# Substitutions in a minibinder against a Ferrimonas DUF2750 protein

This site on a DUF2750 domain-containing protein from Ferrimonas poses a mixed chemical problem. Carboxylates that favor water lie among exposed hydrophobic side chains, and a strand offers backbone groups for hydrogen bonding. A binder has to cover the greasy parts without stranding the polar ones. All structures and binding effects here are computed, not measured.

The target sequence: MINMNTVSDTVKRFVDATFEGRGFWGLTKGDEWVICDSAQFENADVLPLWSSESAAREHCVEEWEEYEVAMIPLEDFFEIWLNELNQDGVLIGCDWQLSLDGEEIDAMELAKLYQA

The starting minibinder, 83 residues long: QRRRRRARRARERRRIRSVLRFPKRDYSIPLPITRDELRIYIDYIYYKFFGSEGEDDEYEREFERLLRERRRRRRELQARLQQ

The binder opens with an arginine-rich loop, then a short strand pairs with target W33. Another loop leads to the first helix, which lies across target F78, L82 and M108, and a second helix reaches target E79. Each mutant is built on the best design so far, and every substitution is in the binder.

## R11→E + K48→S

The predicted call on R11→E + K48→S is no change in binding. E11 rests against target E62, which the arginine only grazed, while S48 gives up the lysine's hydrogen bond to target N83. That bond looks dispensable, and the starting design stays.

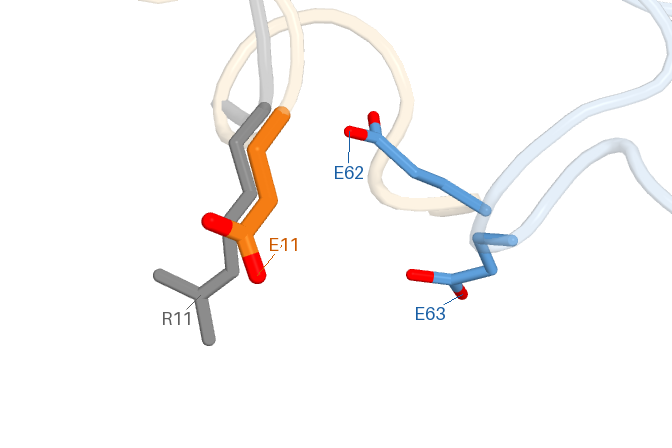
R11→E near target E62 and E63, with the old side chain gray, the new one orange and target residues blue. The close-ups each come from a single predicted structure, whose polar contacts are dashed; the description keeps to bonds found in a majority of the models.

## P32→D + I42→Q

Relative to the starting design, P32→D + I42→Q is predicted to bind worse. D32 forms a salt bridge with target R22. Q42 hydrogen-bonds to the backbone of target A111 but loses the isoleucine's packing on A111 and K112. A polar amide may suit this partly hydrophobic patch poorly, though either substitution could be responsible.

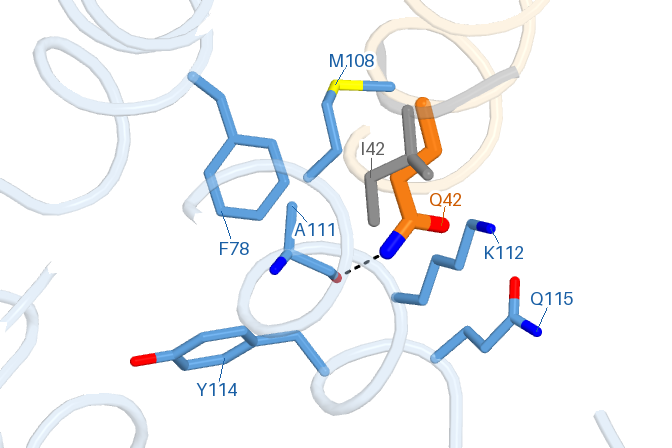
I42→Q among target F78, A111, K112 and Q115.

## R6→F + I33→R + R35→H

In silico, affinity declines with R6→F + I33→R + R35→H. Position 6 has no steady contact either way. R33 pairs with target E75 but leaves L74, and H35 swaps a hydrogen bond to the backbone of target Y114 for one to E20. The pose shifts, pulling binder L38 and Y41 off target F78, a loss of hydrophobic packing that may outweigh the new polar contacts.

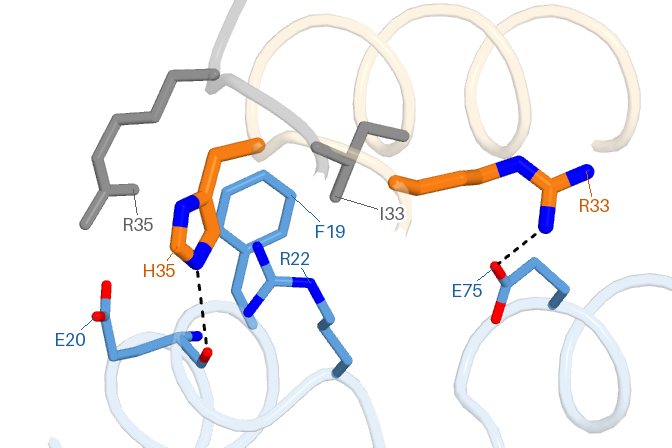
R35→H and I33→R near target F19, E20, R22 and E75, with the old binder laid onto the new pose.

## V19→I + L31→K

Introducing V19→I + L31→K is a large predicted setback. Binder V19 had packed on target E32, and the backbone of L31 had hydrogen-bonded to target E75. The mutant cannot be placed reliably on the target, so there are no new contacts to explain the loss.

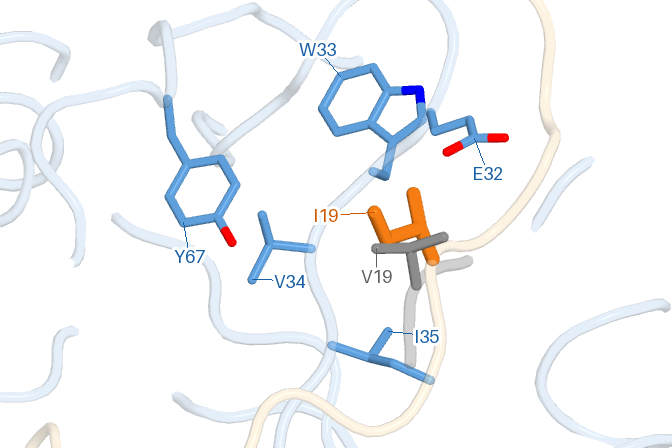
V19→I beside target E32, W33, V34, I35 and Y67.

## I16→V

My read on I16→V is no real difference in predicted affinity. The isoleucine packs on target Y67, whereas the shorter valine only brushes I35, W64 and Y67. Close packing here seems to add little, and the starting design remains the reference.

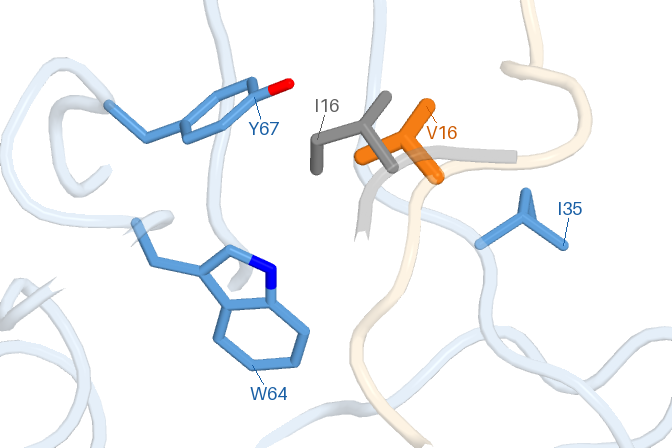
I16→V near target I35, W64 and Y67.

## L20→N + F22→L

Applied to the starting design, L20→N + F22→L is modelled as binding-neutral. N20 loses the backbone pairing with target W33 and the packing on I35, L47 and W81, lying against E32 instead. L22 keeps only W81 of the phenylalanine's partners. The pose shifts and binder R11 finds target W64 and L100, but the contacts do not really explain why so much loss is tolerated. Neither substitution is kept.

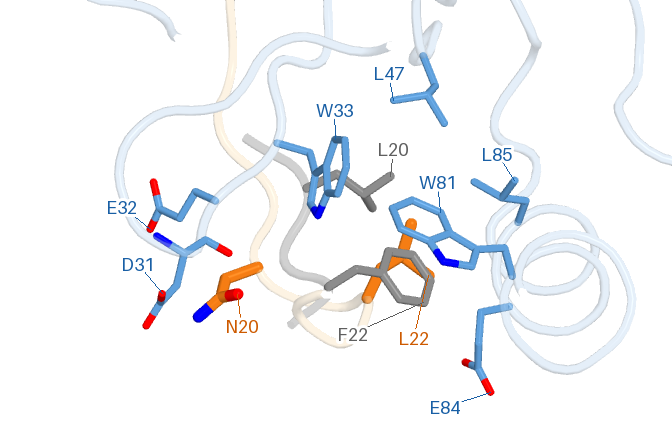
F22→L and L20→N near target D31, E32, W33, L47 and W81.

## D43→S + F50→Y

For D43→S + F50→Y, the prediction is enhanced binding. F50 hardly reached target M108, but the tyrosine, with its added hydroxyl, hydrogen-bonds to target N86. S43 gives up a hydrogen bond to target Q115, while binder Y41 gains one to E79. The new bonds may help, as may shedding a negative charge near an acidic target. Both substitutions are carried forward.

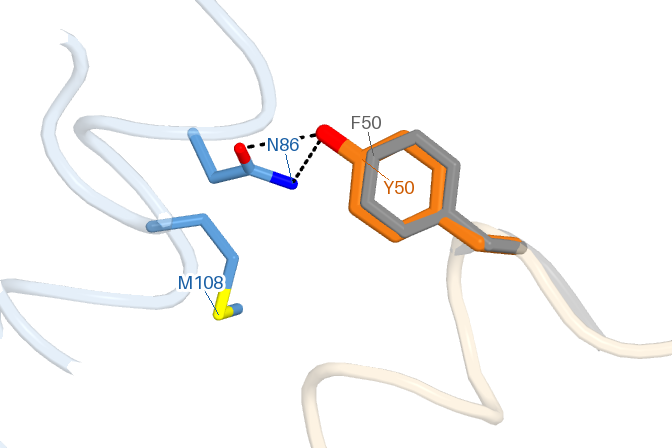
F50→Y near target N86 and M108.

## R13→L + L31→P + F49→L

Relative to the best design so far, R13→L + L31→P + F49→L is expected to bind far worse, and no trustworthy pose emerges. Leucine cannot reproduce R13's salt bridge with target E104 or its hydrogen bonds to the backbone of D37 and L100. Proline constrains the loop at 31, and L49 removes a ring that lay on target N83, N86 and Q87. Any of these could contribute.

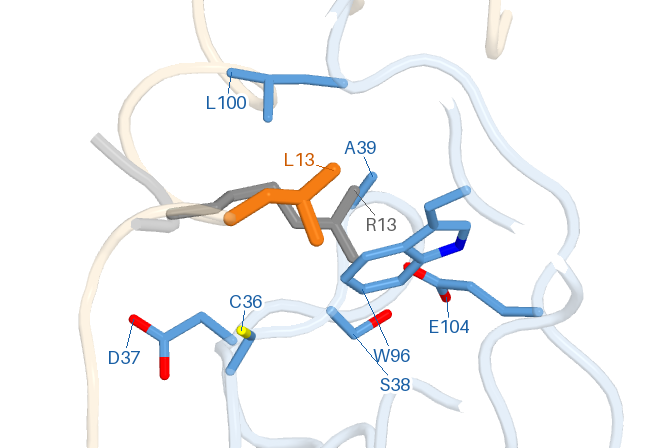
R13→L near target D37, W96, L100 and E104.

## L31→K + P32→E

Computed affinity falls sharply with L31→K + P32→E. E32 makes a salt bridge with target R22, K31 finds no steady partner, and binder Y41 loses its hydrogen bond to target E79. These changes seem too small for the drop. L31 only grazed target E75, so perhaps it and P32 matter for the shape of the loop.

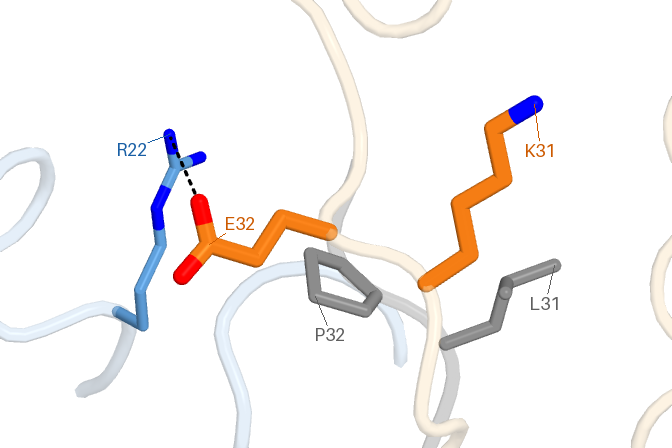
P32→E and L31→K near target R22.

## L38→I

Introduced alone, L38→I is a predicted improvement. In the best design so far, the leucine packs on target F19 and F78; isoleucine keeps both and also reaches Y114. The two side chains are the same size, so the earlier branch point probably fits this aromatic cluster better. I38 is carried forward.

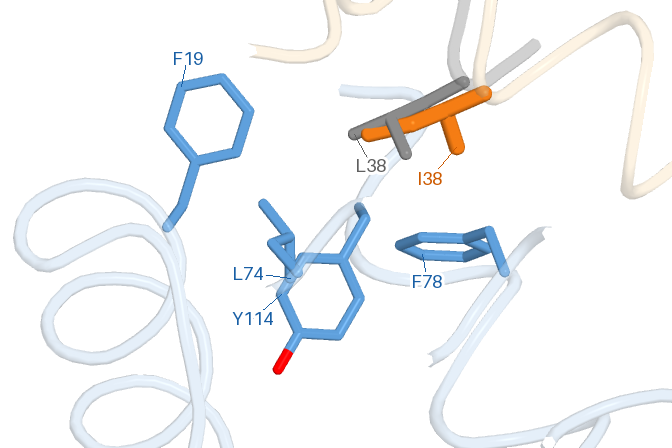
L38→I among target F19, L74, F78 and Y114.

## I16→W + F22→M + L31→R

I read I16→W + F22→M + L31→R as a large loss in predicted affinity. The bulky W16 leaves target Y67, M22 keeps W81 but drops I80 and E84, and R31 loses the backbone hydrogen bond to target E75. The pose shifts, and binder R14 lets go of target E62, W64 and L98. The cause cannot be isolated, but every mutant altering L31 has fared very poorly.

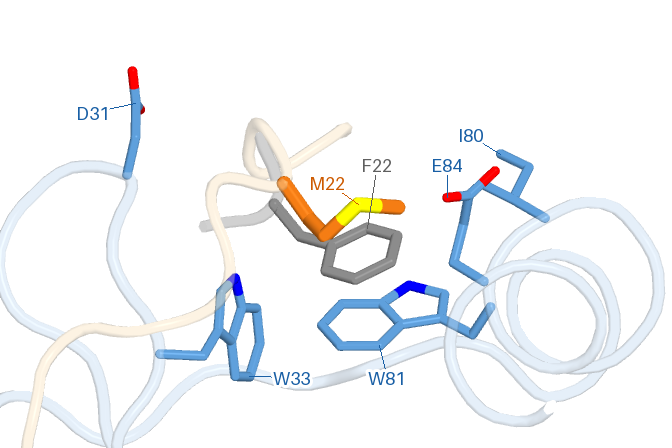
F22→M near target D31, W33, I80, W81 and E84.

## S18→G + Y41→I

In the model, S18→G + Y41→I favors binding. Position 18 touches the target only lightly before and after, and I41 packs on target F78 and E79 just as the tyrosine did. The contacts leave the gain unexplained, although a compact side chain may sit more easily against F78. Both substitutions are kept.

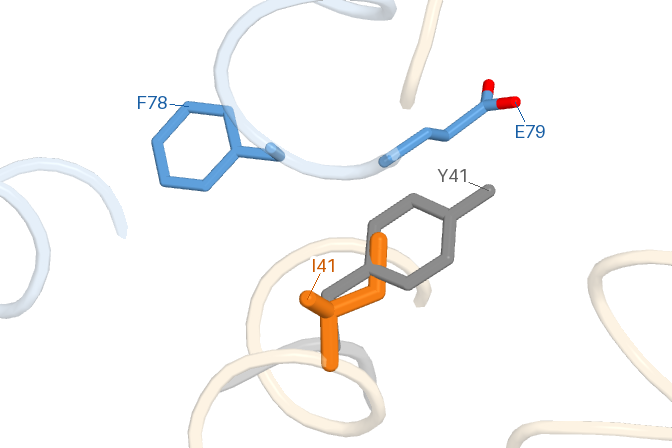
Y41→I against target F78 and E79.

## E12→R + R17→S + F22→M

The predicted call on E12→R + R17→S + F22→M is stronger binding. S17 gives up salt bridges with target D37 and D45, but pairs backbone to backbone with I35 and hydrogen-bonds to C36 and D45. A small side chain plausibly lets the strands close up.

M22 packs on target W81, E84 and now L85, so methionine is workable despite its earlier appearance in a losing mutant. R12 has no steady partner but reverses a charge that may repel this acidic surface, and binder R3 now reaches target F41, L91 and D106. The credit cannot be divided, and all three are carried forward.

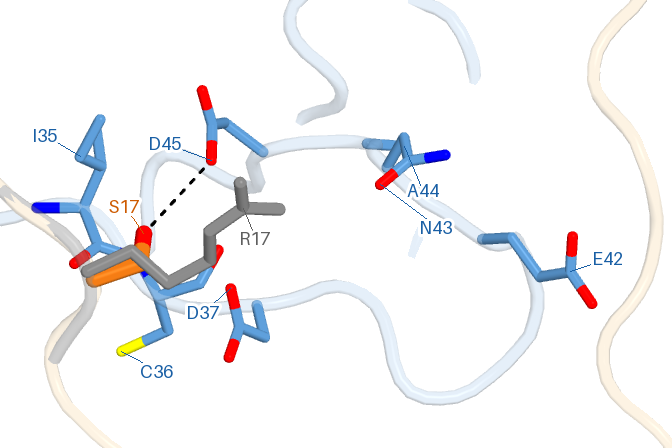
R17→S near target I35, C36, D37 and D45.

## R39→K + R74→H

Compared with the best design so far, R39→K + R74→H is predicted to bind worse. K39 settles on target Q115, but the shorter, mostly neutral H74 loses the salt bridge with target E79. That is a plausible cost, even though binder R25 moves in to pair with E79.

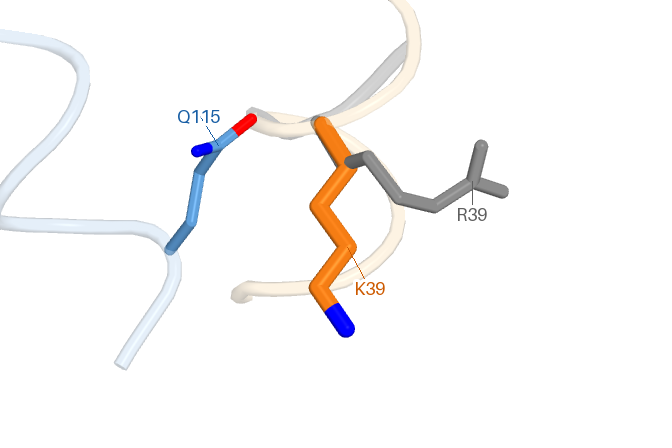
R39→K beside target Q115.

## G18→Q + R35→I + Y46→F

In silico, G18→Q + R35→I + Y46→F is on par with the best design so far. Q18 trades backbone pairing with target I35 for packing on it and a hydrogen bond to D37. Binder I35 still covers target F19 and Q115 but loses the hydrogen bond to Y114, and position 46 remains marginal. Gains and losses may cancel, and nothing is kept.

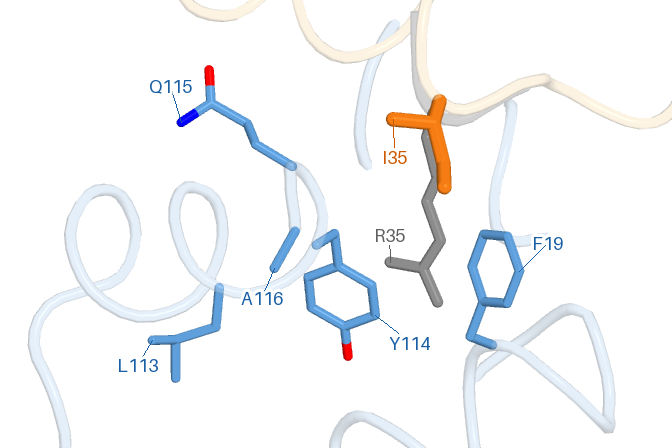
R35→I near target F19, Y114, Q115 and A116.

## I38→L + Y50→D

Introducing I38→L + Y50→D is a predicted setback. Leucine packs on target F19 and F78 but lets go of Y114, consistent with the earlier preference for isoleucine. D50 loses the tyrosine's by now faint contact with target N86 and adds a negative charge, which may also cost something.

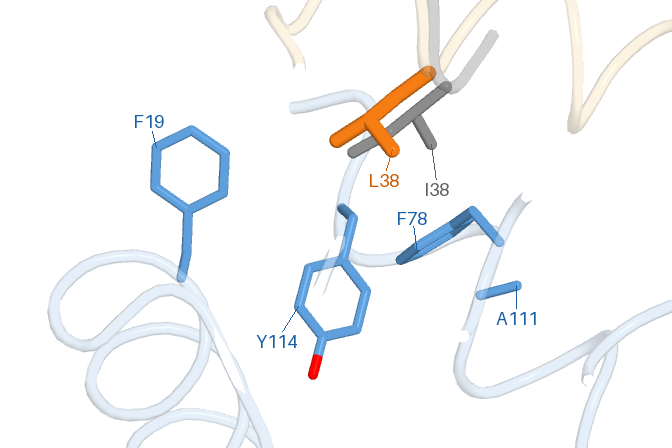
I38→L among target F19, F78, A111 and Y114.

## L20→I + K24→I + I41→V

My read on L20→I + K24→I + I41→V is no real difference in computed affinity. I20 keeps the pairing with target W33 and the packing on I35, but misses L47 and V90. I24 settles on target D31, and V41 holds F78 while losing E79. Smaller footprints at 20 and 41 seem tolerable, but the design stays as it was.

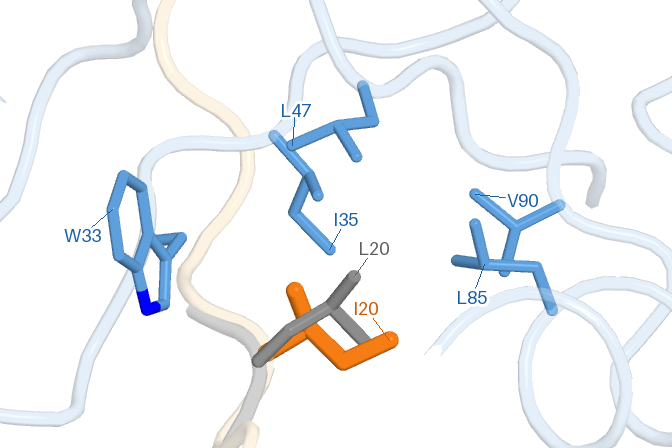
L20→I near target W33, I35, L47 and V90.

## R3→Y + R14→K

Applied to the best design so far, R3→Y + R14→K is predicted to be binding-neutral. Y3 loses target F41, L91 and D106. K14 still lies on target W96 and L100 but forfeits the salt bridge with E104. Binder R8 picks up target S38, F41 and E42, suggesting that this loop can swap one arginine contact for another. Neither substitution is kept.

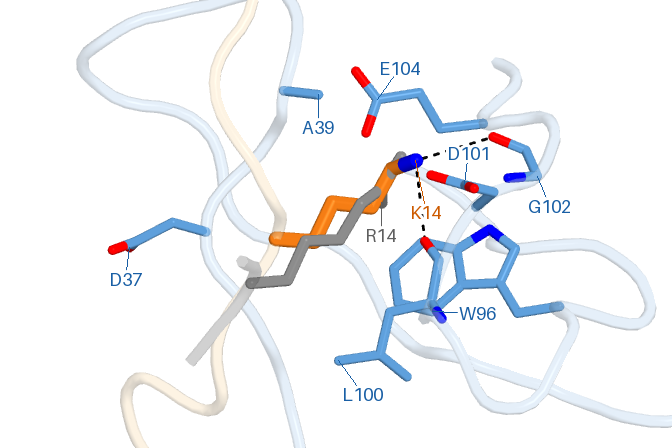
R14→K near target A39, W96, L100 and E104.

## M22→V + R35→M + I41→W

For M22→V + R35→M + I41→W, the prediction is greatly reduced binding. The short V22 keeps target W81 but loses E84 and L85. M35 loses the hydrogen bond to target Y114, as isoleucine did in a neutral mutant, so that alone is an unlikely cause. W41 adds bulk on target F78 and E79 without new partners. I suspect too little reach at 22 or crowding at 41.

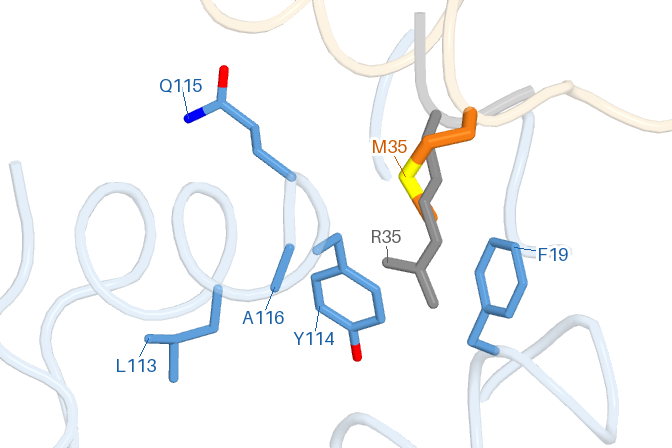
R35→M near target F19, Y114, Q115 and A116.

## The final design

The best design overall carries E12→R + R17→S + S18→G + F22→M + L38→I + Y41→I + D43→S + F50→Y. It is predicted to bind far better than the start, with a confidently modelled interface.

Its sequence: QRRRRRARRARRRRRISGVLRMPKRDYSIPLPITRDEIRIIISYIYYKFYGSEGEDDEYEREFERLLRERRRRRRELQARLQQ

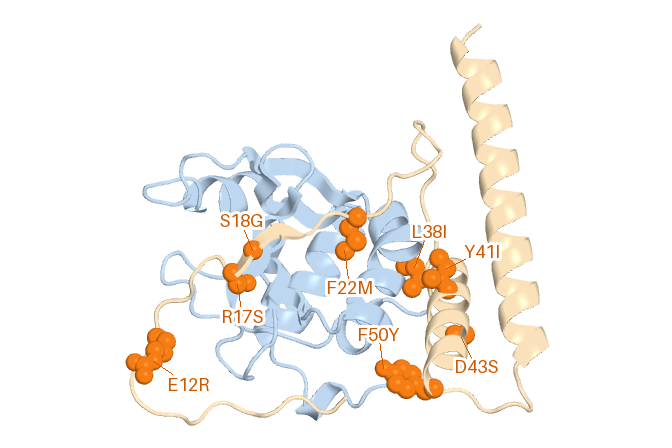
The final complex, with the target pale blue, the binder pale orange and side chains that differ from the start as orange spheres.

## What this target wants

The predictions favor aliphatic side chains on the binder's first helix, with I38 and I41 on target F78, I42 on A111 and K112, and I45 on L82 and M108. The clearest preference, isolated by a single substitution, is isoleucine over leucine at 38. Mutants with glutamine at 42 or tryptophan at 41 fare worse.

Along the strand, they favor small residues at binder 17 and 18, whose backbones pair with target I35. Binder L20 pairs with target W33 but tolerates replacement, and M22 has the length to span target W81, E84 and L85.

Around these patches, arginines suit the carboxylates, notably binder R74 at target E79, while those in the opening loop look partly interchangeable. A new salt bridge is no guarantee: neither mutant with an acid at binder 32 benefits overall from reaching target R22. The predictions also favor leaving binder L31, P32 and I33 alone, since every mutant altering them loses ground, though always with other substitutions present.